# A nanobody against a DjlA-type domain

## The covered surface

The nanobody covers a patch where two loops of the target run alongside helices bearing charged side chains. The target is a co-chaperone DjlA N-terminal domain-containing protein from Didymodactylos carnosus. All structures here are computed models, and the binding outcomes are predictions drawn from them rather than measurements.

Target sequence: MSNQSENDLCSRISKWIYHELWNCNYSPSRDNCIAYGKALVNIASADGYLGDDELNWVVGYMAAIGAPADTIETIKKYKANSEQFDDIFKNVKATTSAKTGLIYDGFKAASADNVLHDREKDAIYKLGDKFGLERHIVEQIEQIFQEEQKLKEKRIKLLFPDGYPDFTK

Starting nanobody: QVQLVESGGGLVQSGDSLRLSCTASGRSISDLIVGWYRQAPGKRRELVADIFDDGRTTYADSVKGRFTISRDNTKDTVYLQMNSLKPEDTAVYYCNALDSLQLFSYWGKGTQVTVSS

A model of the two together, with the target as the first chain:
């Protein structure tokens, strides 16, 4: 697959998933994807070591929103907490909506092992302060994330009361 | 250039105590979360204890009641008092300091703790 064909496919994936998630028509640049992925890794691994569950979540999410393969490899090779936040974003244009999106996705990435550790929670709230968000806004984002997790469990229980079918049997 | 240097490791008998120190140079630790991690051969690195910039502490269940973390910001040093040591506590102990505002952390090179039965 040529680089142009891969870029076209990644753009189609991005536009579809952003419409599904956010009701918007958006396809992030390669540099925006790299910066965003590194930020998620840093949030999810406040100790500089990213657990397998958190890494898999970040890599999976970035691939699902249409990040190209070489961007995914860059994120996989990134050593957690080795670049400062300001340096990661110094050459990347970011909007205010991207900042609240990063807070929201940060809660999801940090909770990938079903536990939001105290270091990760502290980091997300301090990041909100850095973004100039009032604390009650970050609290509402956390609450919405928690409500979505409960709704996800309810949906899965309704659709698959006996567990997801094993089609290999 | 910021550096974390651990000290106080060694070989001890089951039931003994050790006190680890982590001293920072090049930066004050007063705004940092500082923690101790350990890695035994063939195992993942795990959190042992954290002390937050506001003084809150957290401990892994496996060390709760036996280990105590403390900080002295005037010396830029964090201590881990390890009591009632068990062979299961044998590991390399690493100091980590996190700047939560920059999502940036510093690692020490580690100090070996070996607990014989």
């Amino acid at each position: 697959m040529s680089n142009q064909s891969e870029n076209d496919l990644c753009s189609r994936i991005s536009k579809w998933i952003y419409h599904e998630l956010w009701n918007c028509n958006y396809s992030p640049s390669r540099d925006n994807c790299i910066a965003y992925g590194k930020a998620l890794v840093n949030i999810a691994s406040a100790d500089g070591y990213l657990g397998d569950d958190e890494l898999n979540w970040v890599v999976g999410y970035m691939a699902a929103i249409g990040a190209p393969a070489d961007t995914i490899e860059t994120i996989k090779k990134y050593k957690a907490n080795s670049e400062q936040f300001d340096d990661i974003f110094k050459n990347v244009k970011a909007t205010t909506s991207a900042k609240t999106g990063l807070i929201y996705d940060g809660f999801k990435a940090a909770s990938a092992d079903n536990v939001l550790h105290d270091r990760e929670k502290d980091a997300i709230y301090k990041l909100g302060d850095k973004f100039g968000l009032e604390r009650h806004i970050v609290e509402q984002i956390e609450q919405i994330f928690q409500e979505e997790q409960k709704l996800k469990e309810k949906r899965i229980k309704l659709l698959f009361p006996d567990g997801y079918p094993d089609f290999t049997k | 250039q910021v550096q974390l240097v651990e000290s106080g490791g060694g070989l001890v008998q089951s039931g003994d105590s050790l006190r680890l120190s982590c001293t920072a140079s090049g930066r004050s630790i007063s705004d940092l979360i500082v923690g101790w991690y350990r890695q035994a051969p063939g195992k993942r690195r795990e959190l042992v204890a954290d002390i937050f910039d506001d003084g809150r502490t957290t401990y892994a269940d496996s060390v709760k009641g036996r280990f105590t973390i403390s900080r002295d910001n005037t010396k830029d040093t964090v201590y881990l008092q390890m009591n009632s040591l068990k062979p299961e506590d044998t590991a390399v102990y690493y100091c980590n300091a996190l700047d939560s505002l920059q999502l940036f952390s510093y690692w020490g090179k580690g100090t070996q703790v070996t607990v014989s039965s």

Numbering runs sequentially along each chain, without an antibody scheme. The target's loops contribute A46 to Y49 and N81 to Q84, while its helices present N42, I43, F85, D86, D118, R119, D122 and K126. The binder meets them with its three variable loops, CDR1 to CDR3, and part of its framework. Each variant is compared with the parent sequence, the best design up to that point.

## The helical face around target R119

The first variant, N96->Y + S100->R in CDR3, ranks far lower than the parent sequence. Binder N96 hydrogen bonds to target R119, while S100 hydrogen bonds to target D122 and rests against K126. The variant cannot be placed reliably on the target. Both swaps add bulk, and the arginine may also repel K126, but either could be responsible.

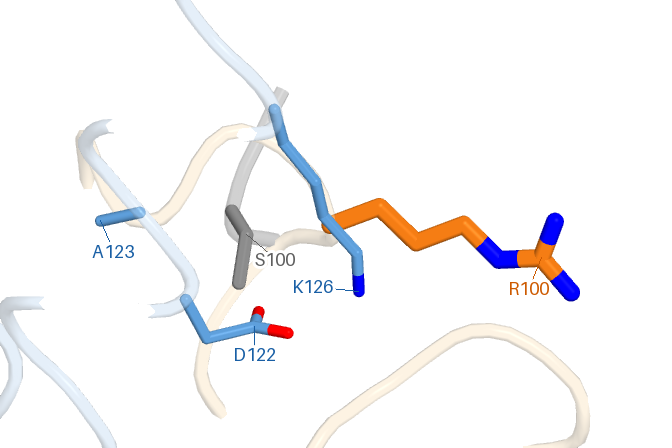
S100->R is laid onto the parent's pose near target D122, A123 and K126, with the old side chain gray, the new one orange and target residues blue. The close-ups each come from a single predicted structure, whose polar contacts are dashed; the text follows the consensus of the predictions, so the two can differ.

With L98->I + S100->M, also in CDR3, predicted binding is essentially unchanged. Leucine 98 touches target A46 and R119, whereas isoleucine keeps only A46. Methionine gives up serine's hydrogen bond to target D122 but lies against A46, R119, A123 and K126. Binder I33 also loses touch with R119. Gains and losses may cancel, and the parent sequence stays.

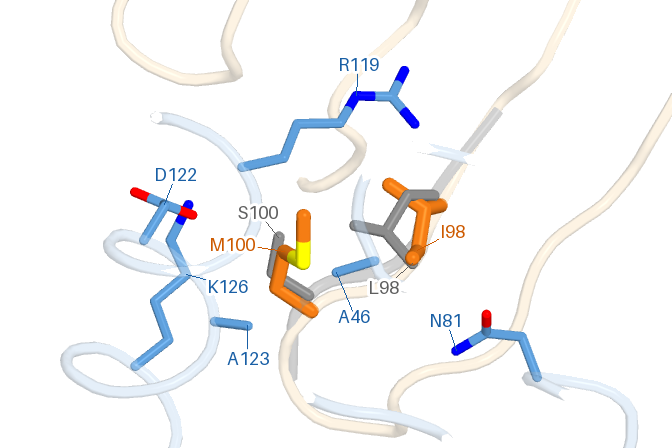
L98->I and S100->M are shown with target A46, R119, D122, A123 and K126.

I33->L + F52->V, in CDR1 and CDR2, is predicted to diminish binding sharply. Both original residues lie against target R119 and D122, and F52 also reaches D118. No dependable complex emerges after the swaps. Valine probably cannot cover what the flat ring does, though the reshaped side chain at 33 may contribute.

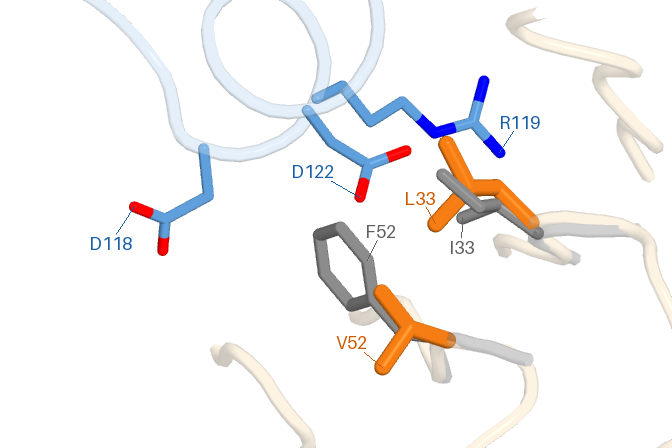
I33->L and F52->V are laid onto the parent's pose beside target D118, R119 and D122.

I33->V alone is predicted to boost binding. Valine, one carbon shorter, no longer touches target D122, but it stays against R119 and adds a hydrogen bond to that residue involving the backbone. The smaller side chain may let the arginine settle more comfortably. This variant becomes the parent sequence.

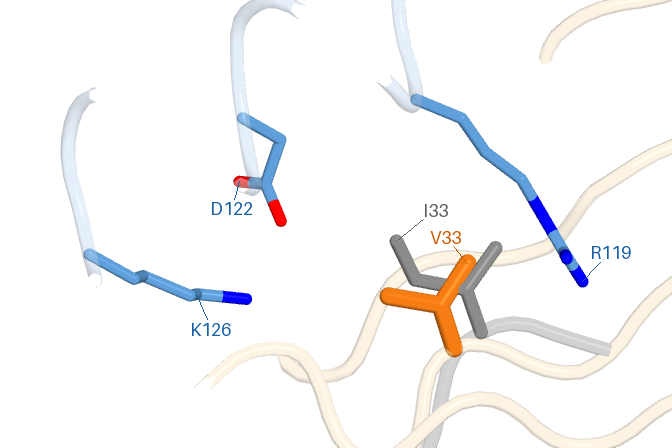
I33->V is shown with target R119, D122 and K126.

The CDR2 pair D50->R + D53->T ranks much lower. Binder D50 forms a salt bridge with target R119, and D53 forms one with K126, although it also sits near the like-charged D122. The variant has no trustworthy modeled position. It gives up both bridging acids and introduces a positive charge where R119 needs a partner, a plausible explanation that leaves each swap's share unknown.

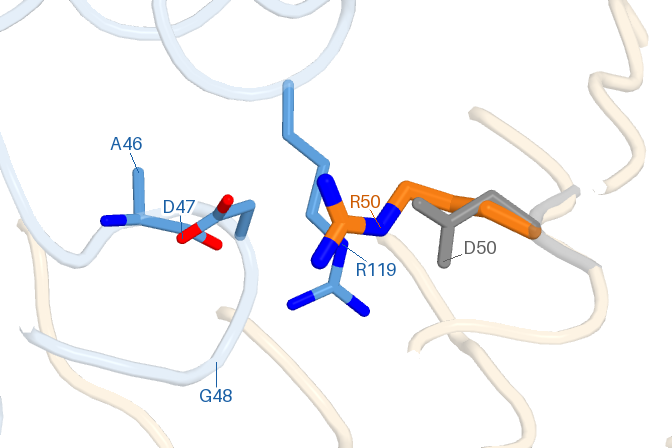
D50->R is laid onto the parent's pose near target A46, D47, G48 and R119.

## CDR3 and the target's loops

L98->T is predicted to diminish binding greatly. The CDR3 leucine spans target A46 and R119, and with threonine the complex is no longer modeled convincingly. Isoleucine was tolerated here alongside S100->M, so branching near the backbone is an unlikely sole cause. Threonine is probably too small or too polar.

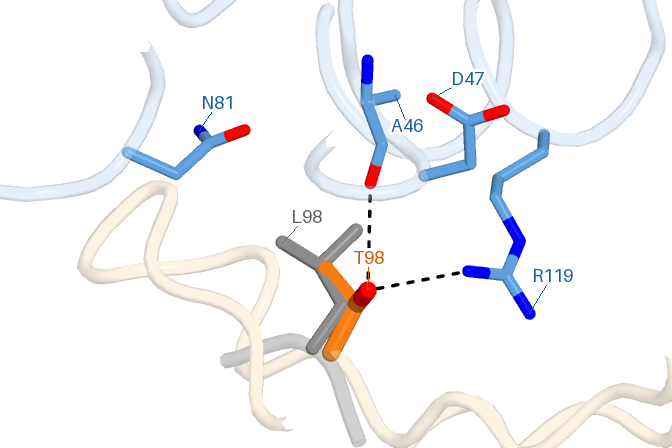
L98->T is shown with target A46, D47, N81 and R119.

T58->L + S105->T, in CDR2 and CDR3, ranks about level with the parent sequence and is not kept. Position 58 touches target D118 with either side chain. Binder S105 makes a backbone-to-backbone hydrogen bond with target N81, while threonine simply rests against it. Framework Y37 loses its contact with target G48 and its hydrogen bond to R119. The contacts do not explain why these losses cost so little.

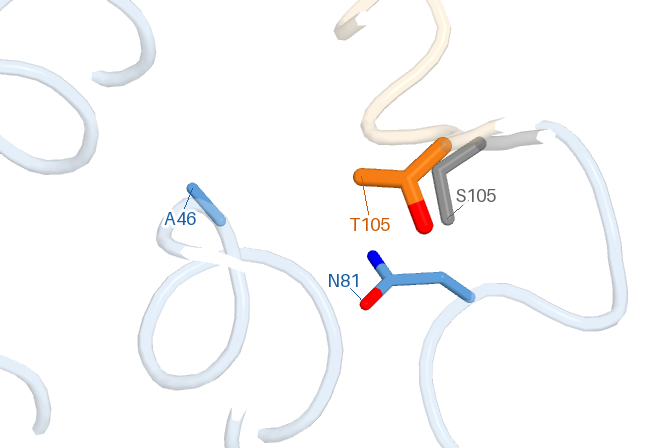
S105->T is shown with target A46 and N81.

A steep drop in rank follows L103->S + S105->P in CDR3. Binder L103 lies against target N42 and I43, with backbone hydrogen bonds to N42 and N81, but serine engages only N81. Proline, which has no backbone NH to donate, loses the bond from 105 to N81 and touches G48 instead. The binder shifts, losing V33's hydrogen bond to target R119 and Y37's contacts with D47 and G48. Either the missing hydrophobic anchor or the altered backbone could drive this.

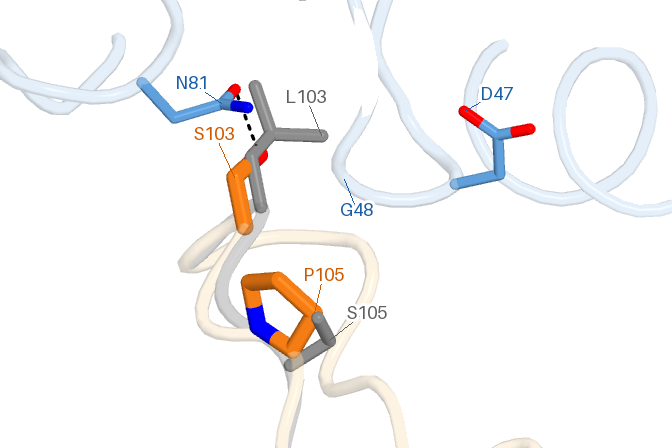
L103->S and S105->P are shown near target D47, G48 and N81, with the old binder laid onto the new pose.

## Target K126 and the Q84 to D86 stretch

D54->S + L101->F ranks higher and becomes the parent sequence. Position 54, in CDR2, has no lasting target contact before or after. In CDR3, phenylalanine 101 lies against target K126 as leucine did, and an aromatic ring can suit both lysine's hydrocarbon stem and its charge. Meanwhile binder R56 moves its salt bridge from target D122 to D118. The ring, the removed acid or both could account for the gain.

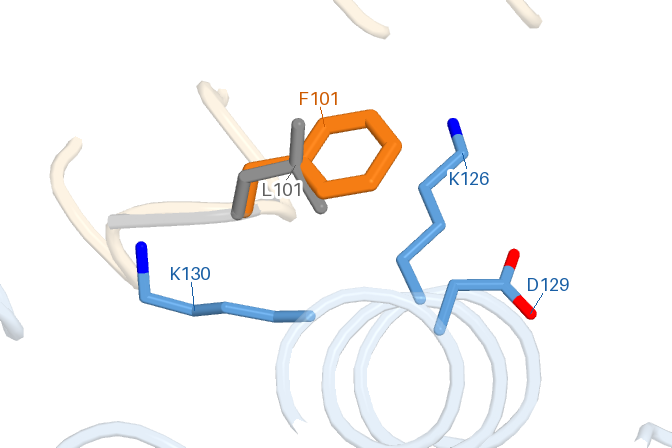
L101->F is shown with target K126, D129 and K130.

For F52->V + Q102->P, the prediction is greatly diminished binding. In CDR2, F52 covers target D118, R119 and D122. In CDR3, Q102 touches target Q84 and D86, pairs backbones with F85, and hydrogen bonds to the F85 and D86 backbone and to the D86 side chain. The variant finds no credible placement. Proline cannot reproduce that network, but F52->V has now appeared in two much lower-ranked pairs, so both swaps are suspect.

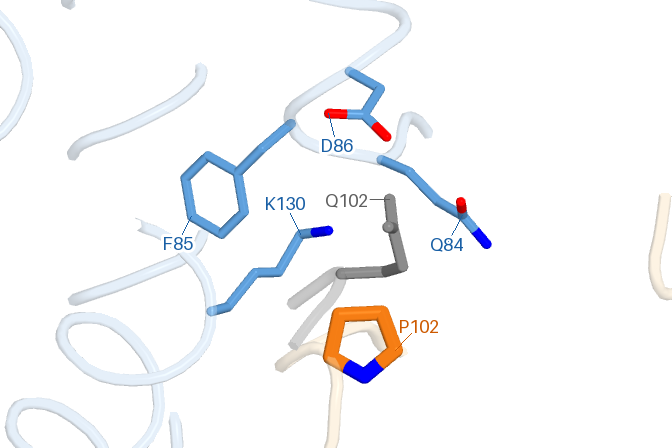
Q102->P is shown with target Q84, F85, D86 and K130.

## Target A46, N81, F85 and R119

L98->Q ranks far below the parent sequence. Glutamine in this CDR3 position still touches target R119 but loses A46. Together with the threonine result, this suggests that the site prefers a substantial hydrophobic side chain, since an amide is a poor partner for alanine's methyl group.

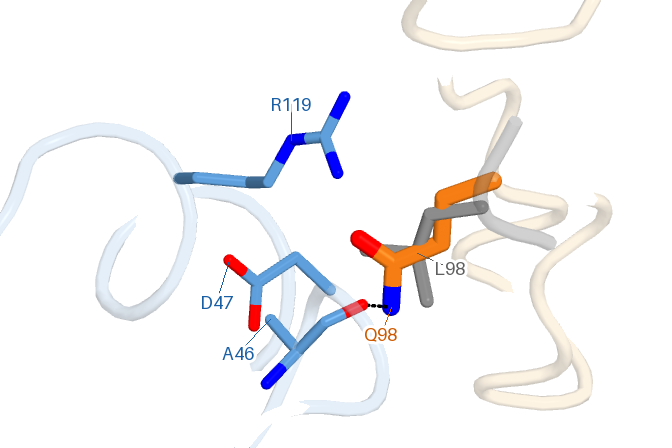
L98->Q is shown with target A46, D47 and R119.

D50->N + N96->S, in CDR2 and CDR3, is predicted to diminish binding by a wide margin. Asparagine 50 still touches target R119, but a neutral hydrogen bond replaces the salt bridge. Serine 96 keeps the hydrogen bonds that asparagine made to R119. Binder V33 and F52 no longer lie against that arginine, and new contacts from L103 to target F85 and from S105 to N81 evidently do not compensate. The lost charge is the likelier cause, though it is not tested alone.

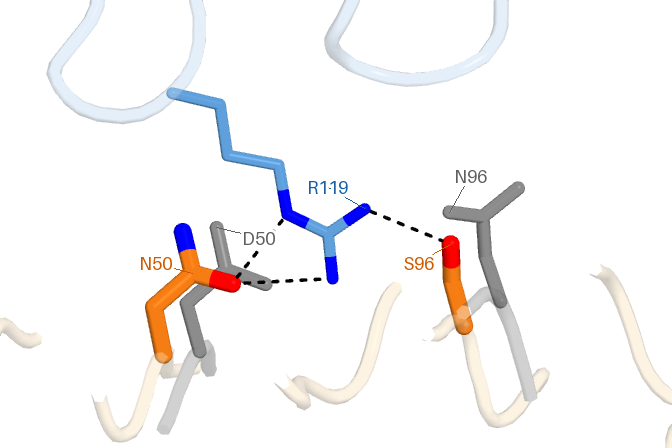
D50->N and N96->S are shown with target R119.

On its own, Q102->L ranks much lower. Leucine keeps the CDR3 backbone paired with target F85 but loses the other hydrogen bonds to F85 and D86, along with the packing against Q84 and D86. Backbone pairing thus appears insufficient without glutamine's amide, which can both donate and accept hydrogen bonds.

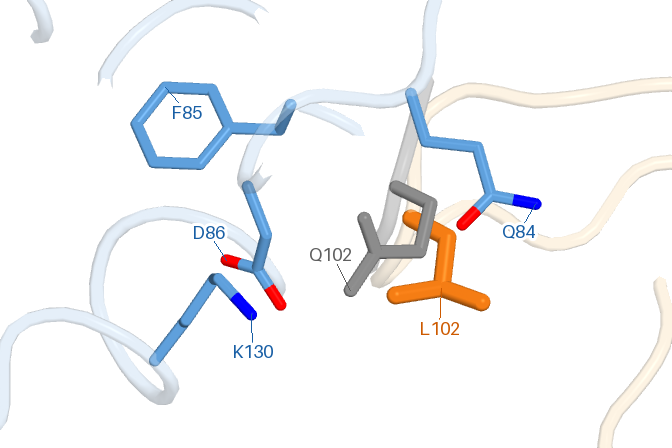
Q102->L is shown with target Q84, F85, D86 and K130.

The CDR3 pair L98->F + S105->A is predicted to boost binding and becomes the parent sequence. Phenylalanine keeps target A46 and trades R119 for N81. Serine 105 had only grazed N81 in the preceding parent, whereas alanine rests against it and restores the backbone-to-backbone hydrogen bond. Binder N96 loses its backbone bond to target R119. A closer fit around N81 may explain the gain, but neither swap can take sole credit.

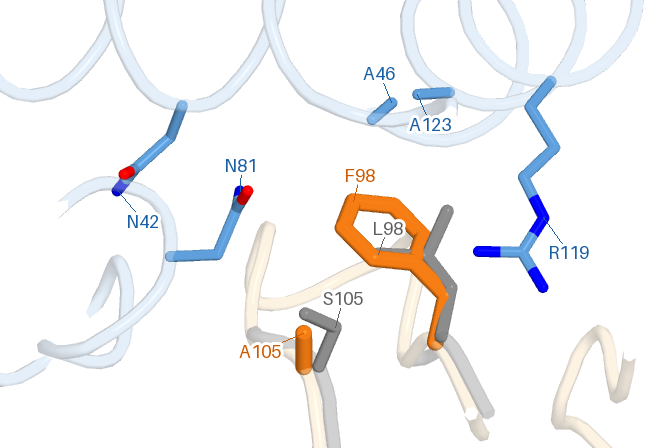
L98->F and S105->A are shown with target N42, A46, N81, R119 and A123.

N96->E in CDR3 sends the ranking far lower. Glutamate turns the hydrogen bond with target R119 into a salt bridge, but binder Y37 loses its packing against R119, and A105 its packing against N81. With binder D50 already paired to the arginine, a longer, charged side chain may disturb its neighbors more than it helps.

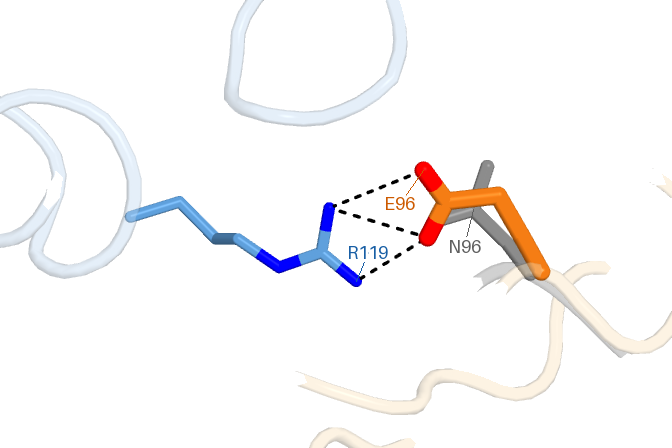
N96->E is shown with target R119.

## The complex as a whole

The best design carries I33->V + D54->S + L98->F + L101->F + S105->A. It ranks far higher than the starting nanobody, and its interface is predicted with confidence.

Final nanobody: QVQLVESGGGLVQSGDSLRLSCTASGRSISDLVVGWYRQAPGKRRELVADIFDSGRTTYADSVKGRFTISRDNTKDTVYLQMNSLKPEDTAVYYCNAFDSFQLFAYWGKGTQVTVSS

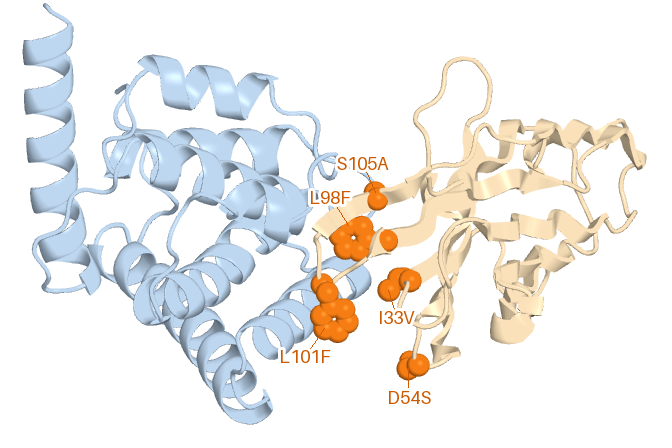
The final complex shows the target in pale blue and the binder in pale orange, with side chains that differ from the start as orange spheres.

## What the predictions favor

Target R119 is the center of the interface. The predictions favor surrounding it with a compact valine at binder 33, an acid at 50, aromatic rings at 37 and 52, and a neutral asparagine at 96. The evidence for 50 and 52 comes from paired swaps, and 37 is never varied.

CDR3 carries the other side. Position 98 needs a sizable hydrophobe against target A46, and 102 favors glutamine for its hydrogen bonds to F85 and D86. With less certainty, the models favor leucine at 103 against target N42 and I43, phenylalanine at 101 against K126, and a small residue at 105 whose backbone pairs with N81.

The predictions argue against polar residues at 98, leucine at 102 and glutamate at 96, even with its extra salt bridge. Removing the charge at 50, shrinking 52 or 103, pairing tyrosine 96 with arginine 100, and placing proline at 102 or 105 also look risky.